User: The target is a DUF302 domain-containing protein from Pseudomonadota.

Target sequence: MPDEKLKKLCDNATAAHARIQQEFITINPIVGVSQHMRQNGVPADAMTIECFGSDKRIILVLHDQAPDLISYQLTYKDKDPEKAFMRIPFSEMTADKLYELIKEYFA

Starting antibody Fv, numbered sequentially along each chain: VH: EVHLLESGGNLVQPGGSLRLSCAASGFTGFVLKESWVRQAPGKGLEWVSGVHTIVDIADYADAVKGRFTITRDNSKNTLYLQMNSLRAEDTAIYYCAKVYGSVDGTFHTSWGQGTLVTVSS VL: DIQMTQSPSSLSASVGDRVTITCQASQDISSLLAWYQQKPGKAPELRIYDASKLHTGVPSRFSGSGSGTDFTFTISSLQPEDIATYYCQQYKSTLWTFGPGTKVDIK

Here is the predicted structure of the unmutated complex.
């Protein structure tokens, strides 16, 4: 079920966010979830991770045609991505992996 | 402004092969889906093949499965259609079309001008 | 596959007439329907998306309505430059399908 995988990703993001907040004063991530692609005939959901005061953004995509993968990019708030998404198994996008991505990209 | 330009259309014998290209420029968003759509002379529009760009997975219409292969070269921002075992009914103008959008959920579809494929014995 | 039908296959009308074209889908496509105008020798051009929304720059004499399986495209006052073939297209499925087209001529 797409909702089950989206819920799991949200849980992992929540855990990563909590760890970032405990360990870093200057990294204050904001996690957003969008099902707007689905409302426009694209069978995918997105998660965005942004920080106040930065123009950086992480985009993660769950696409129905590749249900065992997460597609993601390290990109910017005001620029849409031009290059291909990186892809890893869904099971590997853990709370620890998200924590590492947030720490490394927003530091 | 997005511009799409198809090329590679030609006259070919039945059983022959062609490779079509679609070069793109001017993108301002996620490219979400890339498609080939054809139109036989005096006929309507027929979807042929597409790529779900985010996950790089291809789909094909039944009429072309096993004969056509859609591929993408990300470094050149170019979409390809390899057409093998061509038949007279494949004669058509081939358009590329791309769906793209922004994070605010506004999506657009742009079409190229088409390239003519003629399969004649 | 989602089958699309259109009525009529062709029509002739006078300048200033109201023109109505209908489109039916073989299953529920919500509002994920587009209308294209194609002039001879040219690529199709988007006029209406999401069943009823005008694409940028499209004259207000064009309109669309419907949801589910039944859709209508209207030109409120036919102009000479509106001579074209009009196609509906569903994009609920990633396997796009088009109606057979409606040829619109001026008497």
């Amino acid at each position: 079920m797409p909702d089950e995988k989206l819920k799991k990703l949200c849980d992992n993001a929540t855990a990563a966010h909590a760890r970032i907040q405990q360990e870093f004063i200057t990294i204050n991530p904001i996690v957003g979830v969008s099902q707007h692609m689905r409302q426009n005939g694209v069978p995918a959901d997105a998660m965005t991770i942004e920080c106040f005061g930065s123009d950086k953004r992480i985009i993660l995509v769950l696409h129905d045609q590749a249900p065992d993968l997460i597609s993601y990019q390290l990109t910017y708030k005001d620029k849409d991505p031009e290059k291909a998404f990186m892809r890893i198994p869904f099971s590997e996008m853990t709370a620890d992996k998200l924590y590492e991505l947030i720490k490394e990209y927003f530091a | 402004e997005v511009h799409l330009l198809e090329s590679g259309g030609n006259l070919v014998q039945p059983g022959g092969s062609l490779r079509l290209s679609c070069a793109a420029s001017g993108f301002t968003g996620f490219v979400l889906k890339e498609s080939w759509v054809r139109q036989a002379p005096g006929k309507g529009l027929e979807w042929v093949s597409g790529v779900h760009t985010i996950v790089d997975i291809a789909d094909y219409a039944d009429a072309v499965k096993g004969r056509f292969t859609i591929t993408r070269d990300n470094s050149k921002n170019t979409l390809y259609l390899q057409m093998n075992s061509l038949r007279a009914e494949d004669t058509a103008i081939y358009y590329c079309a791309k769906v793209y959008g922004s994070v605010d959920g506004t999506f657009h579809t742009s079409w190229g001008q088409g390239t003519l494929v003629t399969v004649s014995s | 596959d989602i089958q699309m039908t259109q009525s009529p296959s062709s029509l002739s009308a006078s300048v200033g007439d109201r023109v109505t074209i209908t489109c039916q889908a073989s299953q529920d496509i919500s509002s994920l329907l587009a209308w294209y105008q194609q002039k001879p020798g040219k690529a199709p051009e988007l006029r209406i998306y999401d069943a009823s929304k005008l694409h940028t720059g499209v004259p207000s004499r064009f309109s669309g309505s419907g949801s589910g399986t039944d859709f209508t495209f209207t030109i409120s006052s036919l102009q000479p430059e509106d001579i074209a073939t009009y196609y509906c297209q569903q994009y609920k499925s990633t396997l796009w399908t088009f109606g057979p087209g409606t040829k619109v001529d001026i008497k």

Expert: All structures and binding outcomes here are computed, and none has been tested by experiment.

User: What comes of serine in place of VH Ile57, with arginine in place of VH Asp104?

Expert: The isoleucine rests against target Gln65 and Ala66, while the aspartate grazes target His36. This variant is a poorer predicted binder, so the starting design remains the incumbent. No reliable pose emerges, and neither replacement can be blamed alone.

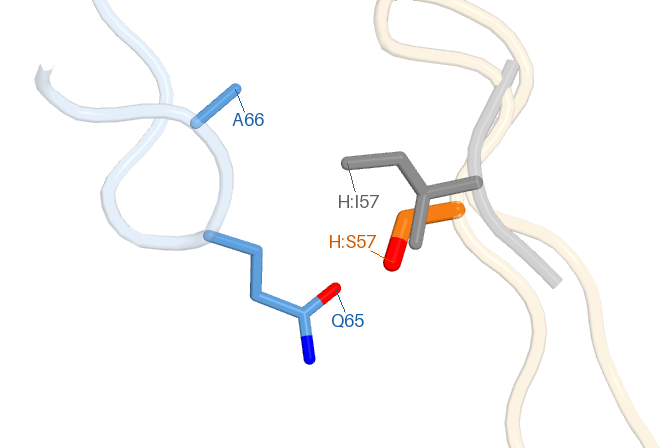
Serine in place of VH Ile57 near target Gln65 and Ala66, with the old side chain gray, the new one orange and target residues blue. Only one of the repeated predictions is pictured each time, with dashes for its possible hydrogen bonds; the text counts only contacts that most of the models share.

User: And tryptophan in place of VH Phe27, with tyrosine in place of VH Asp104?

Expert: The phenylalanine has no consistent target contact, and the aspartate only brushes target His36. The pair makes a poorer predicted binder. Its placement is uncertain, so contacts cannot explain why.

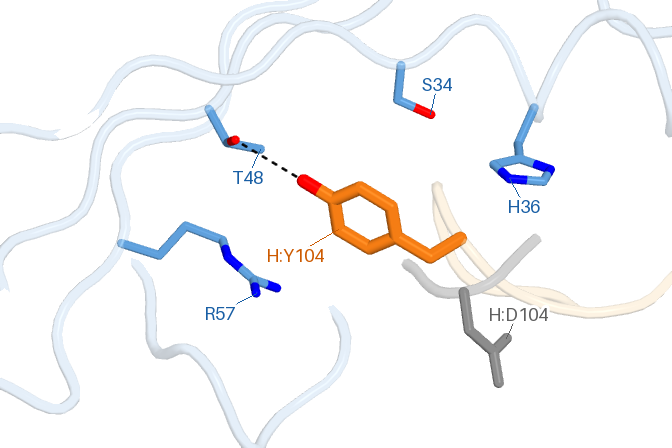
Tyrosine in place of VH Asp104, near target Ser34, His36, Thr48 and Arg57.

User: What about glutamine in place of VH Val55, with serine in place of VH Ile57?

Expert: These CDR-H2 residues together cover target His63, Gln65 and Ala66. Predicted binding is poorer, with no dependable pose. The patch may prefer nonpolar partners, though neither replacement is tested alone.

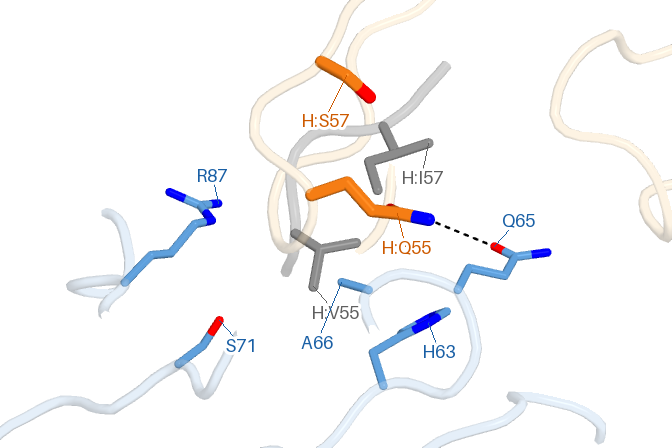
Glutamine and serine in place of VH Val55 and Ile57, near target His63, Gln65 and Ala66.

User: How does alanine in place of VH Thr28 fare?

Expert: This CDR-H1 threonine skims target Asp80. Alanine gives a poorer predicted binder that cannot be placed reliably. So faint an original contact hardly explains the loss.

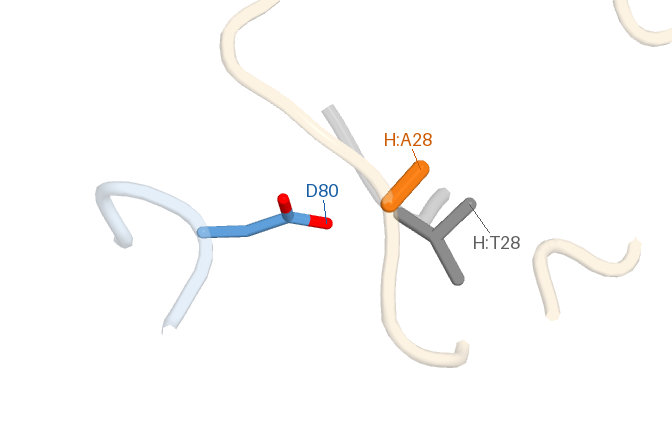
Alanine in place of VH Thr28, near target Asp80.

User: And serine in place of VH Thr28, with lysine in place of VH Phe107?

Expert: The threonine just reaches target Asp80, while the CDR-H3 phenylalanine lies against Met37 and Asn40 on a target helix. The result is a poorer predicted binder without a settled pose. A charge beside methionine could be costly, but the serine may also contribute.

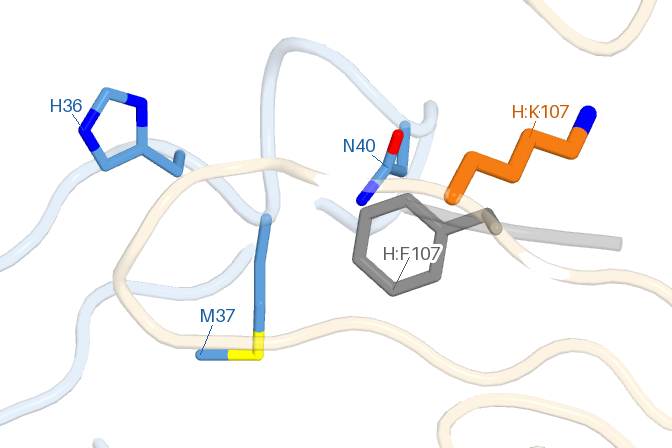
Lysine in place of VH Phe107, near target His36, Met37 and Asn40.

User: What does leucine in place of VL Thr94 do?

Expert: This CDR-L3 threonine sits against target Pro43. The variant is a better predicted binder and becomes the incumbent. Leucine itself makes no lasting target contact. However, VH Lys33 now hydrogen-bonds to the target's Gly41 backbone and touches its Val42, while VH His52 meets target Pro43. The benefit seems indirect, perhaps from reseating VH against this loop.

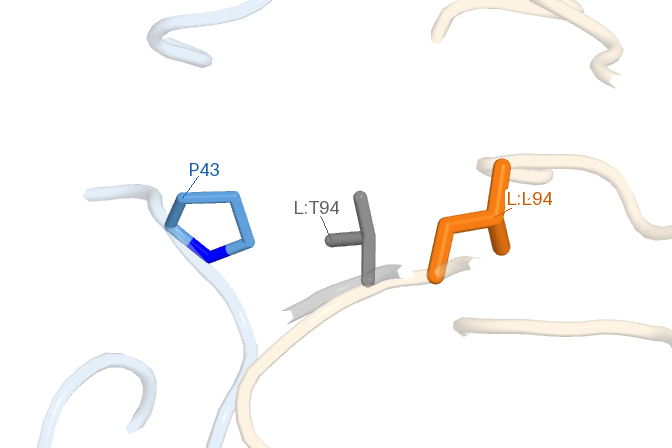
Leucine in place of VL Thr94, near target Pro43.

User: What about glutamine in place of VH Gly29?

Expert: This CDR-H1 glycine lightly touches target Asp80 and Pro81. Glutamine yields a poorer predicted binder than the incumbent, with an uncertain pose. The loop may need glycine's small size or backbone freedom.

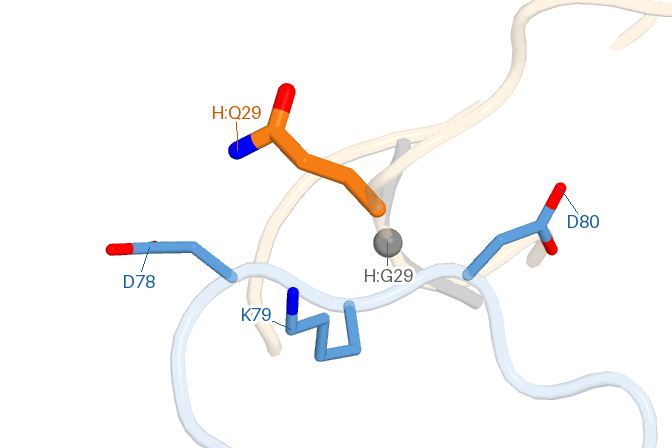
Glutamine in place of VH Gly29, near target Asp78, Lys79 and Asp80.

User: And valine in place of VH Ile54?

Expert: This CDR-H2 isoleucine nestles against target Val61 and Phe85, and its backbone hydrogen-bonds to target Arg87. The variant is a far poorer predicted binder, lacking a trustworthy pose. Valine is just one carbon smaller, which suggests that this hydrophobic patch needs isoleucine's reach.

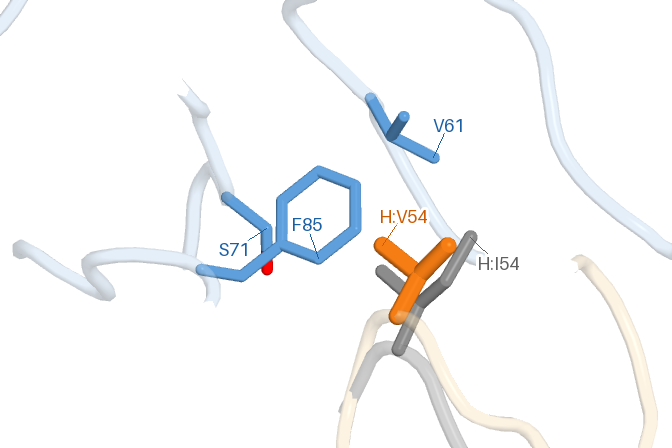
Valine in place of VH Ile54, near target Val61, Ser71 and Phe85.

User: What follows from arginine in place of VH Phe27, with aspartate in place of VH Val103?

Expert: The phenylalanine has no regular target partner, whereas the CDR-H3 valine contacts target Met37, Ala46 and Ile59. Predicted binding is far poorer, and the pose is unresolved. Burying a carboxylate among nonpolar residues is a plausible cause, although the arginine's share is unknown.

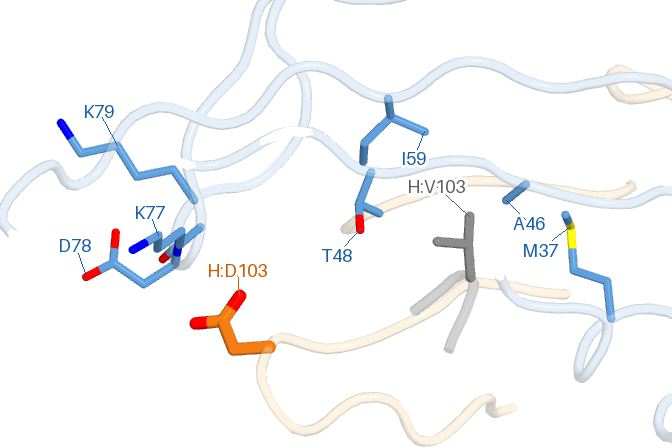
Aspartate in place of VH Val103, laid onto the earlier design's pose near target Met37, Ala46 and Ile59.

User: How about histidine in place of VH Phe107?

Expert: In the incumbent, this ring meets target Met37, Asn40 and Val42. The variant is a comparable predicted binder, so phenylalanine stays. Histidine keeps target Met37 and Asn40 but loses Val42, suggesting that another flat ring can do much of the job.

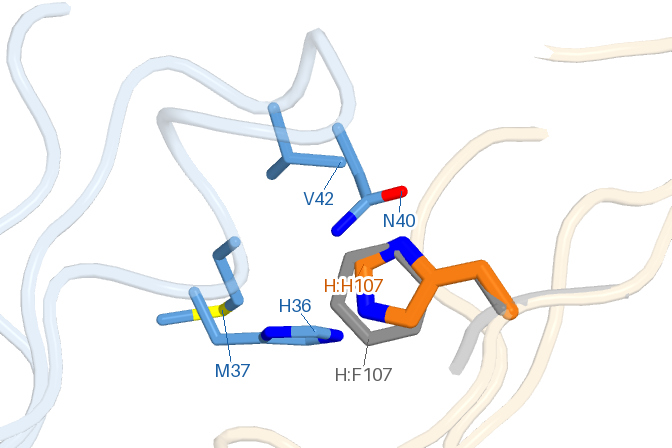
Histidine in place of VH Phe107, near target His36, Met37, Asn40 and Val42.

User: And leucine in place of VH Phe30, with tryptophan in place of VH His52?

Expert: The phenylalanine contacts target Ile59, Gln73 and Phe85. The histidine lies against target Pro43, His63 and Gln65, hydrogen-bonding to that His63. Together the replacements give a better predicted binder, the new incumbent.

Leucine retains only target Phe85. Tryptophan loses the hydrogen bond but keeps histidine's neighbors and adds target Val42. VH Lys33 lets go of that valine, and VH Asp104 loses a salt bridge to target Arg57. The larger ring's packing may outweigh these losses, but its effect is not isolated.

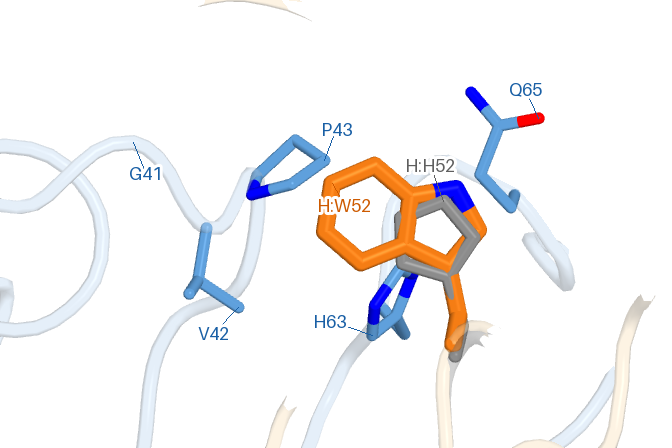
Tryptophan in place of VH His52, near target Val42, Pro43, His63 and Gln65.

User: What happens with valine in place of VH Phe27?

Expert: The phenylalanine now grazes target Asp80. Valine makes a better predicted binder and is carried forward. It only brushes target Asp80 and Glu82, so contacts explain little; a smaller residue might help CDR-H1 settle.

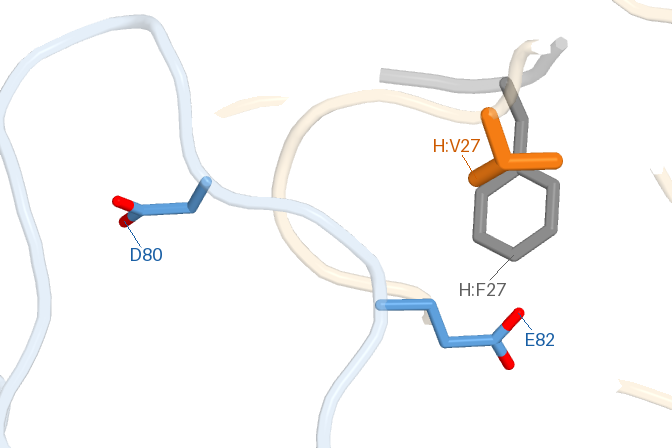
Valine in place of VH Phe27, near target Asp80 and Glu82.

User: And phenylalanine in place of VH Leu32, with valine in place of VH Ile57?

Expert: The leucine leans on target Met37 and Val42, and the isoleucine on target Gln65. This variant takes over as incumbent, being a better predicted binder. Both new residues keep those partners, while VH Val103 gains contact with target Ile59 and VH Phe107 with target Val42. A snugger hydrophobic fit is a possible reason, with credit going to the pair.

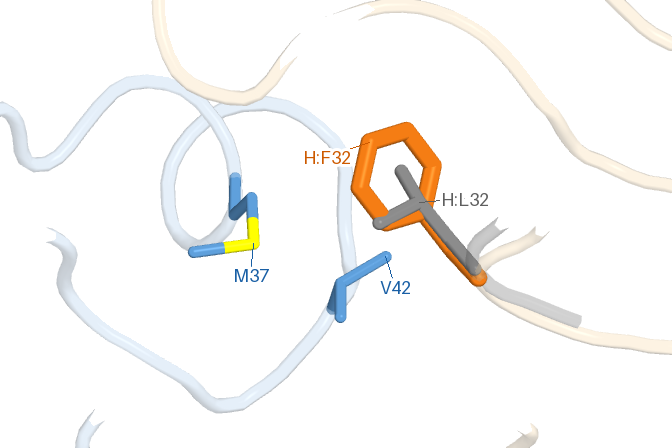
Phenylalanine in place of VH Leu32, near target Met37 and Val42.

User: What about isoleucine in place of VH Val103, with arginine in place of VH Thr109?

Expert: The valine touches target Met37, Ala46 and Ile59 and has a backbone hydrogen bond to target Ser34; the threonine has no stable contact. Predicted binding is essentially unchanged, and the incumbent stands. Isoleucine keeps the packing without the hydrogen bond, and arginine just reaches target Asn40. The patch apparently tolerates a slightly larger aliphatic residue.

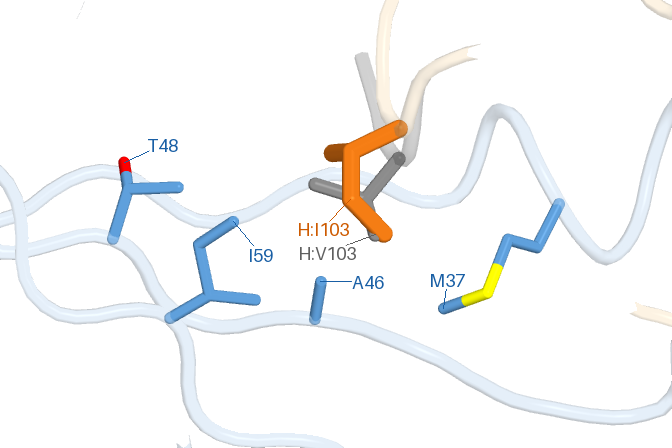
Isoleucine in place of VH Val103, near target Met37, Ala46, Thr48 and Ile59.

User: And leucine in place of VH Val55, with serine in place of VH Thr106?

Expert: The valine rests on target His63 and Ala66, and the threonine skims target His36. A far poorer predicted binder results. Leucine adds target Gln65, serine has no persistent contact, and VL Leu32 picks up target Gln39. These contacts do not account for so large a drop.

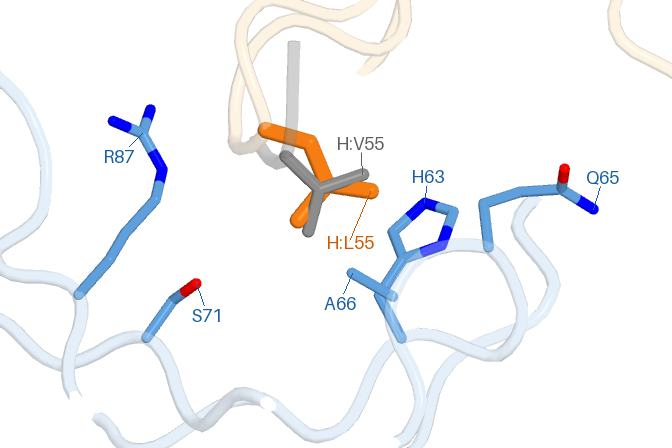
Leucine in place of VH Val55, near target His63, Gln65 and Ala66.

User: Which design is best overall?

Expert: The incumbent, carrying VL Leu94 and VH Val27, Leu30, Phe32, Trp52 and Val57, is a far better predicted binder than the start, with a confidently modelled interface.

Its sequence: VH: EVHLLESGGNLVQPGGSLRLSCAASGVTGLVFKESWVRQAPGKGLEWVSGVWTIVDVADYADAVKGRFTITRDNSKNTLYLQMNSLRAEDTAIYYCAKVYGSVDGTFHTSWGQGTLVTVSS VL: DIQMTQSPSSLSASVGDRVTITCQASQDISSLLAWYQQKPGKAPELRIYDASKLHTGVPSRFSGSGSGTDFTFTISSLQPEDIATYYCQQYKSLLWTFGPGTKVDIK

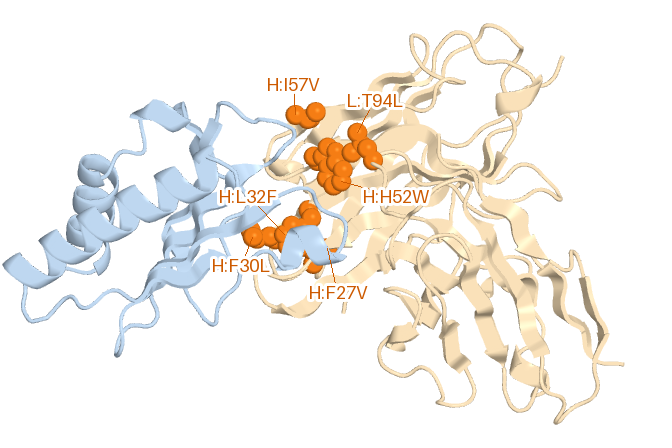
The whole final complex, with the target pale blue, the binder pale orange and side chains that differ from the start as orange spheres.

User: What does this target want from a binder?

Expert: The predictions favor a largely hydrophobic interface carried by VH. Rings at VH 32 and 107 cover target Met37 and Val42, and VH Trp52 spans target Val42, Pro43, His63 and Gln65. Aliphatic residues suit the other patches: VH Ile54 on target Val61 and Phe85, VH Leu30 on target Pro81 and Phe85, valine or isoleucine at VH 103 on target Met37, Ala46 and Ile59, and valines at VH 55 and 57 along target His63, Gln65 and Ala66.

Polar support comes from backbone hydrogen bonds at VH 54, 103 and 105, and from VH Asp104, whose salt bridge to target Arg57 is present in the final model. VL Leu94 and VH Val27 are favored despite little direct contact.

The predictions argue against shortening VH Ile54, glutamine at VH 29 and alanine at VH 28. Less certainly, since the replacements come in pairs, they disfavor charge at VH 103 or 107, polar residues at VH 55 and 57, bulky replacements for VH Asp104, and VH Leu55 combined with VH Ser106.